# Recognition of a DUF2789 protein by a minibinder

The target is a DUF2789 domain-containing protein, and the binder is a helical miniprotein of 77 residues. The site combines hydrophobic and charged side chains on the target's helices with backbone groups in and beside its loops. All structures and binding effects described here come from computation, not measurement.

Target sequence: METEQPNLGTLFAQLGMDSDPASIDRFISAHPLQGDVKLIDAPFWNERQARFLKEELRADGGDWAIPIDELNVRLHQQA

Starting binder: SIARRLFERLAREMGLEREDREIIRNAYLILRYVLRRHGIDPDAPEAALDRLSPEAQAAITAEFKIRVPLMAQEYSP

Folding the sequences together gives this model.
Amino acid sequence: METEQPNLGTLFAQLGMDSDPASIDRFISAHPLQGDVKLIDAPFWNERQARFLKEELRADGGDWAIPIDELNVRLHQQA
Amino acid sequence: SIARRLFERLAREMGLEREDREIIRNAYLILRYVLRRHGIDPDAPEAALDRLSPEAQAAITAEFKIRVPLMAQEYSP
């Protein structure tokens, strides 16, 4: 049965990254963002990844809004 | 609902009513998520807000005020 709701794991898979909890934790720890750096402007995204995040933040359904919020918060908490 | 009542208060306080539709929509989704993280059904009757402890309301408000500006900056130039 496929993932039923977008969550942080499905977000990482959608971005083409290893999506197990340990891999997610390692990514977040390795990639802190300063408070004024936009998530979509982070230097470690490739063009496709940045475009996905930008498009899904604008999407009418908001299906990815919460996993993107969680990622954004966790990346900024490392400062 | 508790989420609607609380959102109306917080959105007015933070000036979110002037933002784009996507920002407002995502802010509401974030509030619902924060309520659930604190064990509160966002669809509970709005009167239930009065039964939350001051500490719970402060924690929910503080988390909302951290998350929403981070999300909103994604839409700025």
């Amino acid at each position: 049965m496929e993932t039923e709701q977008p969550n942080l794991g499905t977000l990482f898979a959608q971005l083409g990254m290893d999506s197990d909890p340990a891999s997610i934790d390692r990514f977040i720890s390795a990639h802190p963002l300063q408070g004024d750096v936009k998530l979509i402007d982070a230097p470690f995204w490739n063009e496709r990844q940045a475009r996905f995040l930008k498009e899904e933040l604008r999407a009418d359904g908001g299906d990815w809004a919460i996993p993107i919020d969680e990622l954004n918060v966790r990346l900024h908490q490392q400062a | 609902s508790i989420a609607r009542r609380l959102f109306e208060r917080l959105a007015r306080e933070m000036g979110l009513e002037r933002e784009d539709r996507e920002i407002i929509r995502n802010a509401y989704l974030i509030l619902r998520y924060v309520l659930r993280r604190h064990g509160i059904d966002p669809d509970a009757p709005e009167a239930a807000l009065d039964r939350l402890s001051p500490e719970a309301q402060a924690a929910i408000t503080a988390e909302f005020k951290i998350r929403v500006p981070l999300m909103a900056q994604e839409y700025s130039p």

The binder meets the site mainly through helix 2 and helix 4. Substitutions always refer to the binder. Each variant is built from the running best, initially the starting design, and compared with it.

## 1. Arg25→Lys, Asn26→Met, Tyr75→Ile

In helix 2, Arg25 hydrogen-bonds to the target backbone at Ala59 and Asp60, and Asn26 at Leu57. Tyr75, in helix 4, rests on that leucine and also bonds to its backbone.

This variant is predicted to bind far worse and is set aside. None of the new residues keeps a lasting contact, although binder Met71 now reaches target Leu57 and Asp69. Losing the backbone hydrogen bonds together probably loosens this part of the interface.

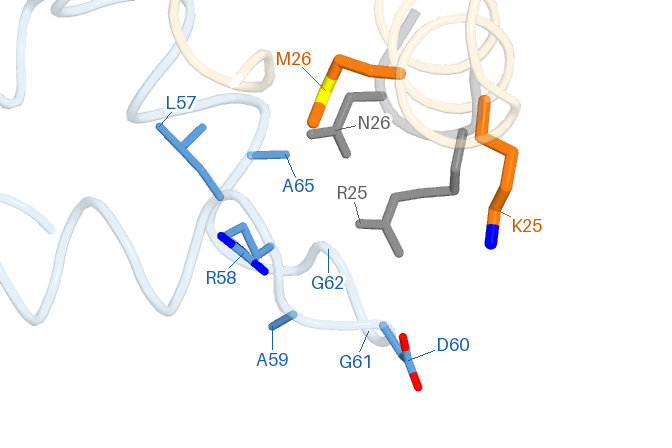
Arg25→Lys and Asn26→Met near target Leu57, Ala59 and Asp60, with old side chains gray, new ones orange and target residues blue. Only one of the repeated predictions is pictured each time, with dashes for its possible hydrogen bonds; the text goes by what most predictions agree on, which may be fewer bonds.

## 2. Glu22→Arg, Leu29→Glu, Tyr33→Ala

Along helix 2, Glu22 lies against target Arg58, and Leu29 grazes Gly62, Ala65 and Ile66. Tyr33 covers target Ile66 and hydrogen-bonds to Glu70.

Carrying these substitutions, the modelled complex appears far less stable, and they are dropped. Arg22 hardly reaches target Arg58, Glu29 sits against Ile66, and Ala33 loses contact. Like charges, a carboxylate on a hydrophobic surface and the missing ring could each contribute.

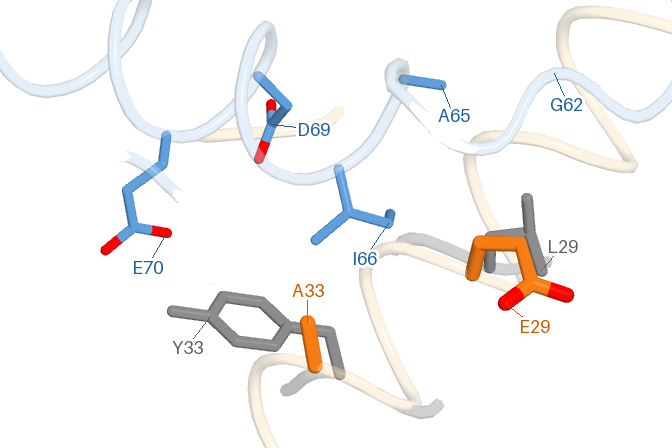
Leu29→Glu and Tyr33→Ala near target Ala65, Ile66 and Glu70.

## 3. Arg25→Glu, Ile30→Val

Arg25 bonds to the target loop at Ala59 and Asp60, while Ile30 leans on target Asp69.

The substitutions sharply reduce predicted binding and are not kept. Glu25 puts negative charge near target Asp60, which binder Glu22 now also approaches, and the shorter Val30 only brushes Ile66 and Asp69. Repulsion and looser packing are plausible causes.

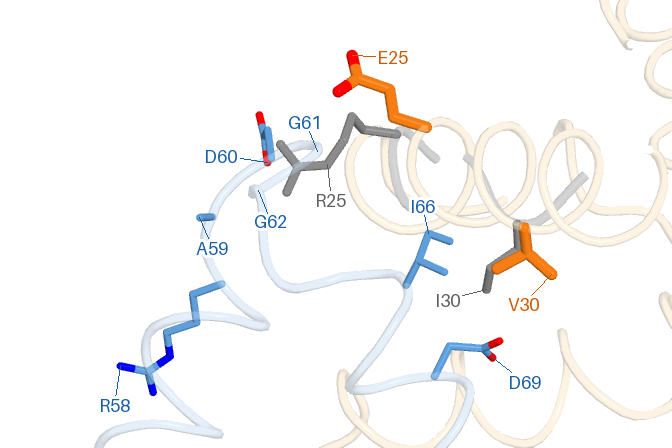
Arg25→Glu and Ile30→Val near target Asp60, Ile66 and Asp69.

## 4. Ile2→Val, Ile66→Phe, Ser76→Leu

Binder Ile2, in helix 1, and Ile66, in helix 4, have no persistent target contact. Ser76, in the terminal loop, hydrogen-bonds through its backbone to target Lys38.

The binder is now predicted to bind more readily, and this variant becomes the running best. Phe66 reaches target Val73, Leu76 keeps the backbone bond, and Val2 stays clear of the target. Binder Glu74 loses its own backbone bond to Lys38. The added hydrophobic contact is the likeliest benefit, though it is not tested alone.

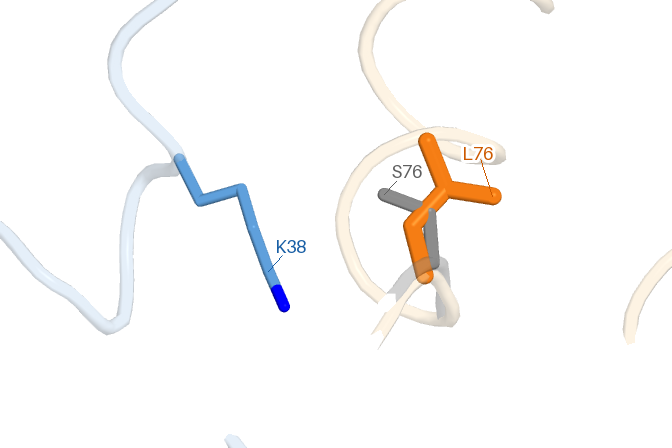
Ser76→Leu beside target Lys38.

## 5. Leu29→Met, Leu76→Ala

In the running best, Leu29 sits against target Gly62 and Ile66, and the backbone of Leu76 bonds to Lys38.

In this variant, the computed association is weaker, so both leucines stay. Met29 shifts onto target Ala65 and Ile66, while Ala76 preserves the backbone bond. Binder Glu22 loses its packing with target Arg58, and Asn26 its bond to Leu57, suggesting that helix 2 seats less well.

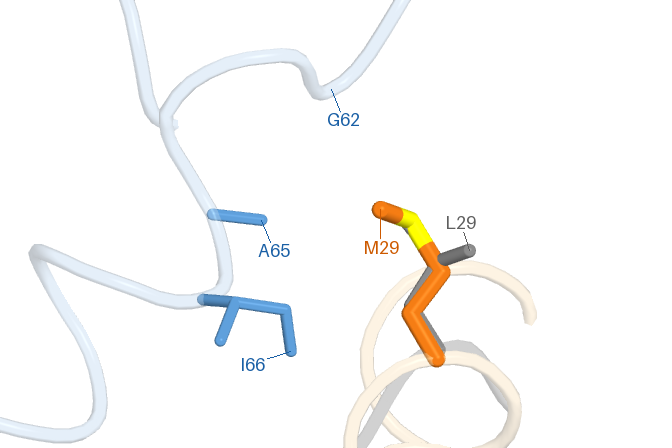
Leu29→Met near target Gly62, Ala65 and Ile66.

## 6. Tyr33→Lys, Leu70→Val, Leu76→Ala

Tyr33 contacts target Ile66 and Glu70. Leu70, in helix 4, nestles against target Val73 and His76, with a backbone bond to Asn72. Leu76 bonds through its backbone to Lys38.

Predicted binding is far worse, and the variant is discarded. It has no reliable placement on the target, so new contacts cannot be read. Lysine lacks tyrosine's flat face, and valine has less reach than leucine; either could weaken packing.

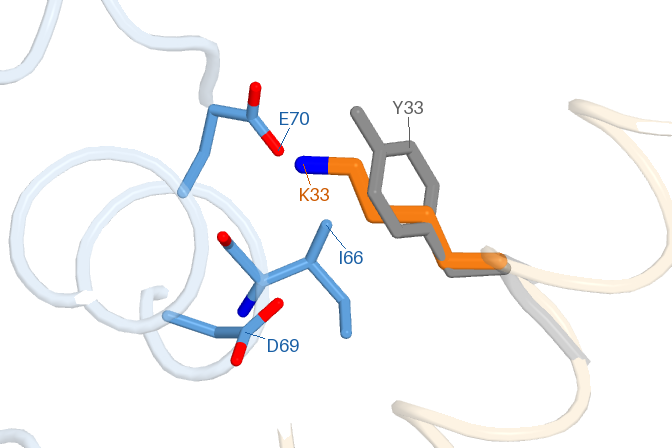
Tyr33→Lys, laid onto the earlier design's pose, near target Ile66, Asp69 and Glu70.

## 7. Ile30→Lys, Tyr75→Glu

Ile30 rests against target Asp69. Tyr75 lies on target Leu57 and Arg58 and bonds to the leucine's backbone.

With these substitutions, the modelled complex appears far less stable, and the running best stands. The binder's position is uncertain. Each new charge has a potential partner nearby, but such pairing may not repay the loss of nonpolar surface.

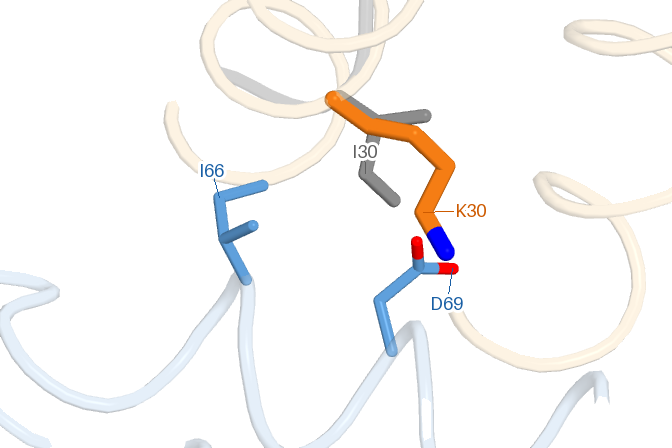
Ile30→Lys, laid onto the earlier design's pose, near target Ile66 and Asp69.

## 8. Glu22→Asp, Leu70→Ile, Glu74→Ala

Glu22 touches target Arg58, and Leu70 meets Asn72, Val73 and His76. Glu74, in helix 4, fits among target Lys38, Leu39, Ile40 and Leu57, hydrogen-bonding to the backbone of Leu39 and Ile40.

The effect is a steep fall in predicted binding, with no dependable docking, and nothing is retained. Alanine cannot make those side-chain hydrogen bonds, and isoleucine's earlier branch may fit poorly where leucine sat.

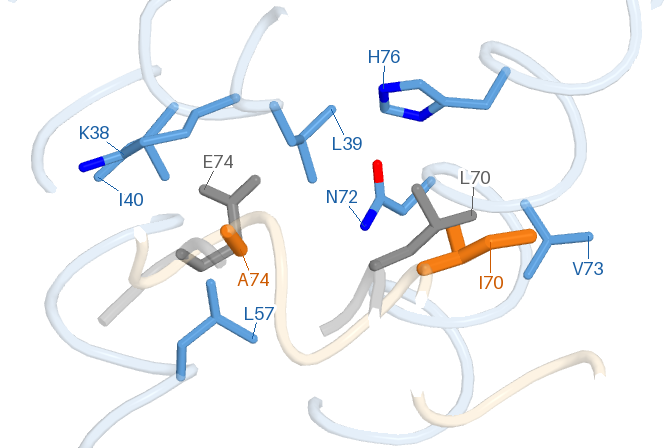
Glu74→Ala and Leu70→Ile near target Leu39, Ile40, Val73 and His76.

## 9. Glu74→Trp, Pro77→Asp

Glu74 engages the target backbone at Leu39 and Ile40, while the terminal Pro77 just skims Lys38.

The binder is now expected to bind far less readily, and the variant is dropped. No clear arrangement emerges. Tryptophan is probably too bulky for this niche and cannot accept hydrogen bonds as a carboxylate does.

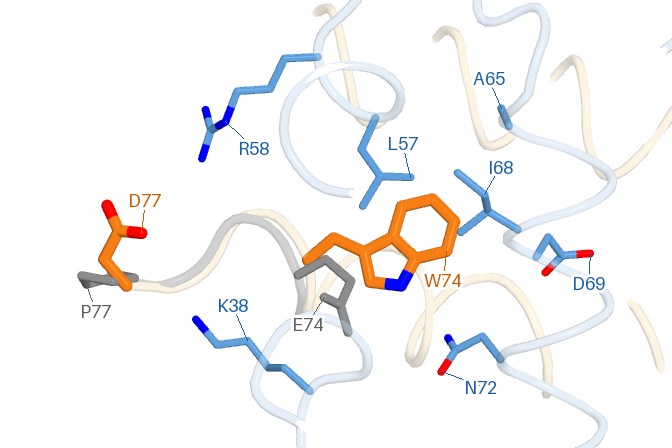
Glu74→Trp and Pro77→Asp near target Lys38, Leu57 and Asn72.

## 10. Asn26→Pro, Leu29→Met, Gln73→Pro

Asn26 bonds to target Leu57 and touches Ala65, and Leu29 meets Gly62 and Ile66. Gln73, in helix 4, bonds to the backbone of target Gly35 and lies along Lys38.

The computed association is far weaker than in the running best, which is kept. The binding geometry is unresolved. The prolines remove hydrogen-bonding side chains and may distort both contacting helices.

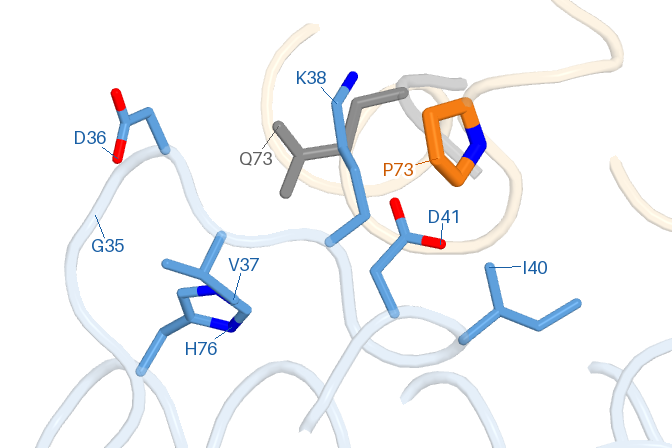
Gln73→Pro near target Gly35 and Lys38.

## 11. Arg25→Lys, Tyr33→Phe, Glu74→Val

Arg25 only grazes target Asp60 and Gly61 in the running best. Tyr33 hydrogen-bonds to target Glu70, and Glu74 to the backbone of Leu39 and Ile40.

This variant is predicted to bind far worse and is set aside, with its position on the target in doubt. Phenylalanine and valine offer nonpolar surface but no side-chain hydrogen bonds, a likely cost at both places.

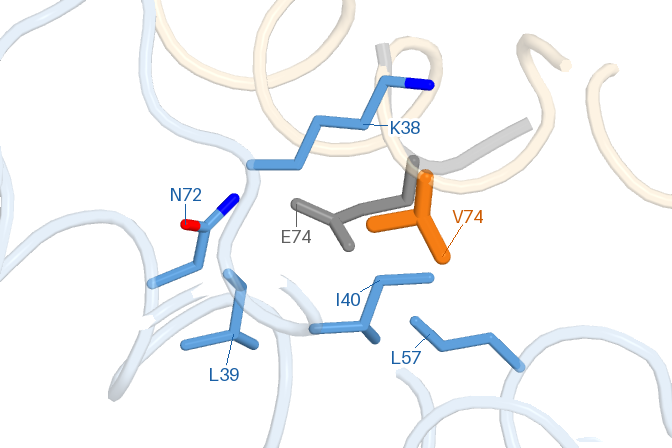
Glu74→Val near target Leu39, Ile40 and Leu57.

## 12. Tyr33→Gln, Met71→Gln, Tyr75→Asp

Tyr33 covers target Ile66 and bonds to Glu70, while Tyr75 lies over Leu57 and Arg58. Met71, in helix 4, lightly touches target Asn72.

Carrying these substitutions, the modelled complex appears far less stable, and none is kept. The model offers no trustworthy contacts. Replacing both rings with smaller polar groups probably leaves the target's hydrophobic side chains poorly covered.

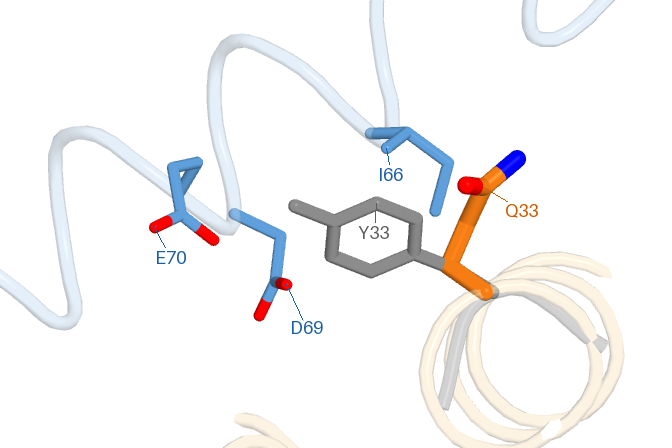
Tyr33→Gln, laid onto the earlier design's pose, near target Ile66, Asp69 and Glu70.

## 13. Glu22→Asp, Ile30→Pro, Pro77→Ile

Glu22 leans on target Arg58 and Ile30 on Asp69, while Pro77 sits at the edge of Lys38.

Together the changes greatly reduce predicted binding and are discarded. The binder finds no well-defined position. Proline inside helix 2 is the chief suspect, since it interrupts the helix's own hydrogen bonding.

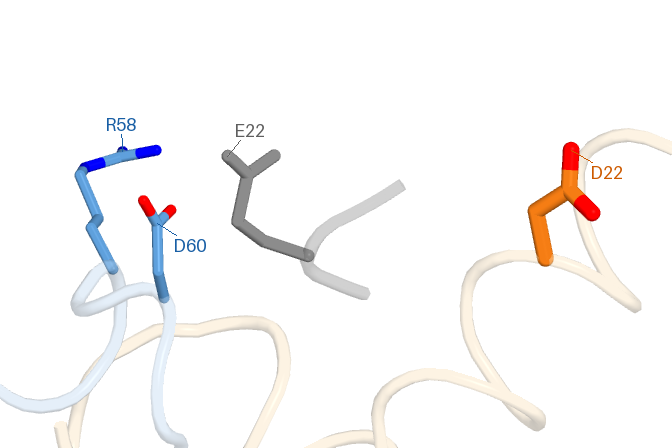
Glu22→Asp, laid onto the earlier design's pose, near target Arg58 and Asp60.

## 14. Phe66→Asp, Leu70→Phe, Pro77→Leu

Binder Phe66 and Leu70 both rest on target Val73, with Leu70 also meeting Asn72 and His76. Pro77 brushes target Lys38.

The binder is now expected to bind far less readily, so the running best is unchanged. Its placement is unreliable. Aspartate is a poor partner for valine, and a ring at position 70 may crowd a surface that accommodates leucine.

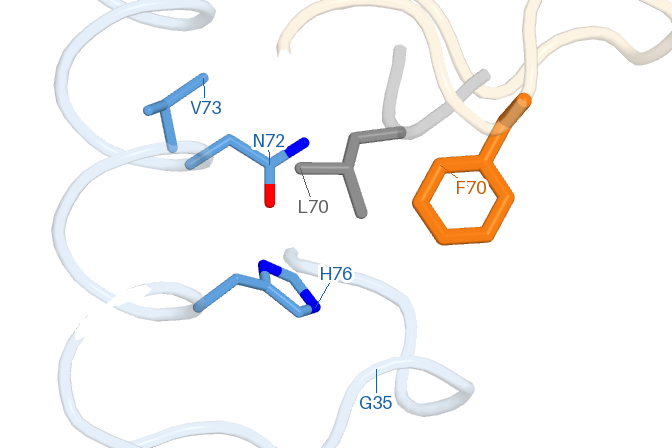
Leu70→Phe, laid onto the earlier design's pose, near target Asn72, Val73 and His76.

## 15. Arg67→Lys, Glu74→Asp, Leu76→Trp

Arg67, in helix 4, forms salt bridges with target Asp69 and Glu70 and touches Val73. Glu74 bonds to the target backbone at Leu39 and Ile40, and Leu76 to Lys38.

The computed association is far weaker, without a convincing docked structure, and the variant is dropped. Lysine may span the neighboring acids less well than arginine, aspartate holds its charge closer to the helix, and tryptophan adds bulk. Their effects cannot be separated.

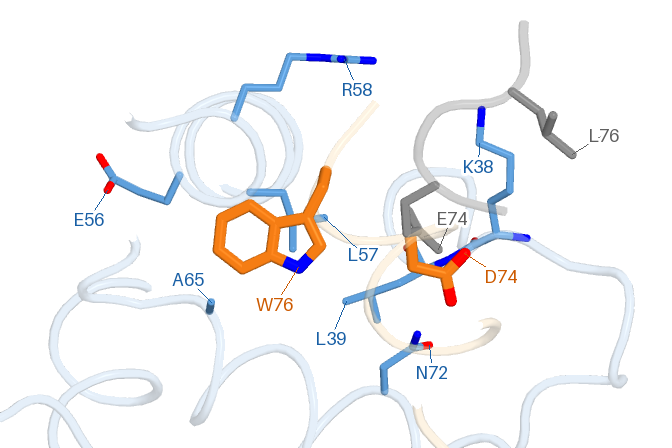
Glu74→Asp and Leu76→Trp near target Lys38, Leu39 and Leu57.

## 16. Glu22→Asp, Glu74→Asn

Glu22 lies against target Arg58. Glu74 contacts target Lys38 and Leu57 and bonds to the backbone of Leu39 and Ile40.

This variant is predicted to bind better and becomes the running best. Asp22 forms a salt bridge with target Arg58, despite approaching the like-charged Asp60. Asn74 retains the backbone bonds and fits against Ile40 and Leu57. Binder Arg25 gains a bond to target Leu57, and Pro77 to Lys38.

A neutral amide may be cheaper to bury here than a carboxylate, though neither substitution is isolated. The losses in variants 8 and 13, which also carry Asp22, probably stem from their other changes.

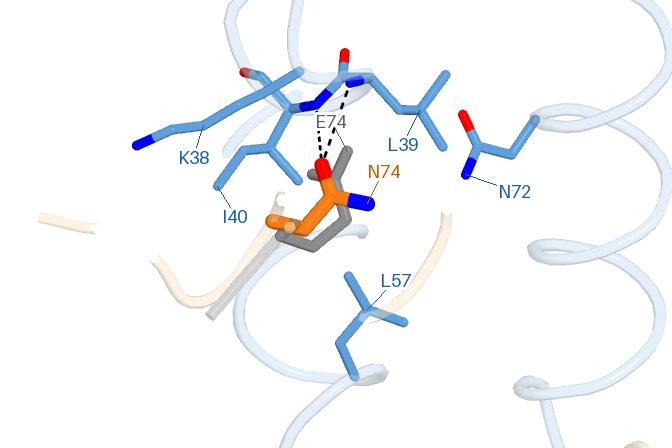
Glu74→Asn near target Leu39, Ile40 and Leu57.

## 17. Tyr33→His, Pro69→Arg, Tyr75→Phe

Tyr33 rests on target Ile66 and Glu70, hydrogen-bonding to the latter. Pro69, in helix 4, makes no regular target contact. Tyr75 covers target Leu57 and Arg58 and bonds to the leucine's backbone.

Carrying these substitutions, the modelled complex appears more stable, making this the running best. His33 preserves tyrosine's contacts, Phe75 keeps the packing without the hydrogen bond, and Arg69 stays off the target. The contacts do not explain the gain; removing a proline may steady helix 4.

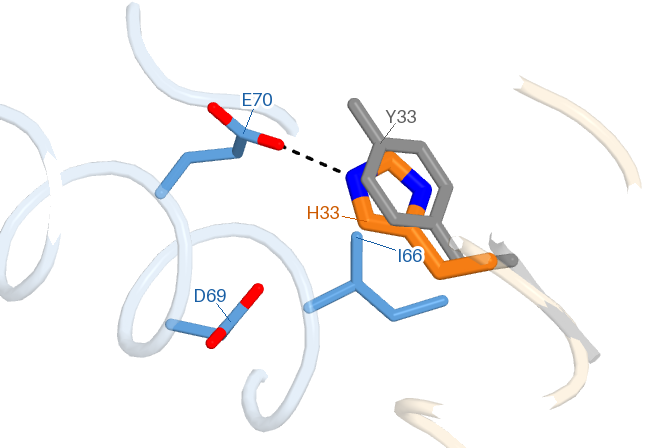
Tyr33→His near target Ile66, Asp69 and Glu70.

## 18. Asn26→Glu, Arg37→Phe

In helix 2, Asn26 bonds to the backbone of target Leu57, and Arg37 just reaches Glu70.

The substitutions sharply reduce predicted binding and are not kept. Glu26 only skirts target Glu56, Leu57 and Ala65, Phe37 loses contact, and binder Asp20 loses a salt bridge with target Arg58. A likely cause is that charged glutamate cannot donate a hydrogen bond as asparagine can.

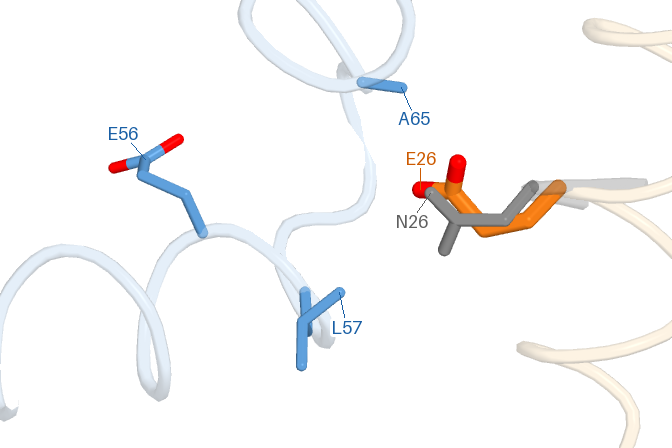
Asn26→Glu near target Glu56, Leu57 and Ala65.

## What the target asks of a binder

The overall best is variant 17, which also carries the substitutions of variants 4 and 16. It has a confidently modelled interface and is predicted to bind far better than the starting design.

Final binder: SVARRLFERLAREMGLEREDRDIIRNAYLILRHVLRRHGIDPDAPEAALDRLSPEAQAAITAEFKFRVRLMAQNFLP

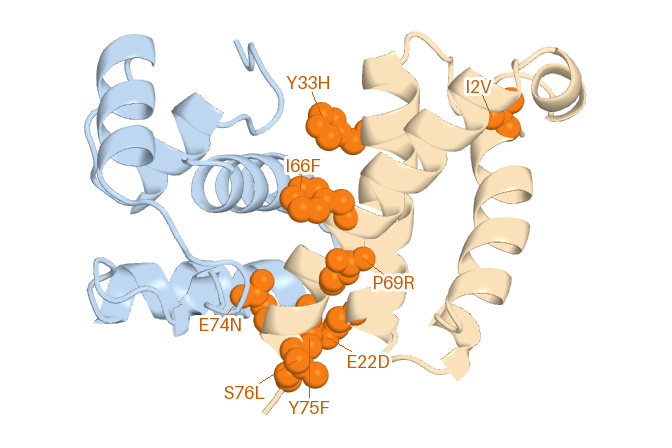
The final complex, with the target pale blue, the binder pale orange and side chains that differ from the start as orange spheres.

The predictions favor polar side chains that meet the target's backbone: binder Arg25 and Asn26 around target Leu57, Gln73 at Gly35, and Asn74 at Leu39 and Ile40. They also favor complementary charges, with binder Asp20 and Asp22 facing target Arg58, and Arg67 facing Asp69 and Glu70.

Nonpolar packing comes from binder Leu29 and Ile30 in helix 2, and from Phe66 and Leu70 over target Val73. Position 75 appears to need an aromatic ring against target Leu57 and Arg58, with the hydroxyl dispensable. Position 33 appears to need a ring that can also hydrogen-bond to target Glu70, such as histidine or tyrosine.

The predictions disfavor new prolines in the contacting helices, acids at binder positions 25, 26 or 75, nonpolar residues at 74, and reshaping Leu70. Because every variant combines substitutions, these preferences remain inferences about individual positions.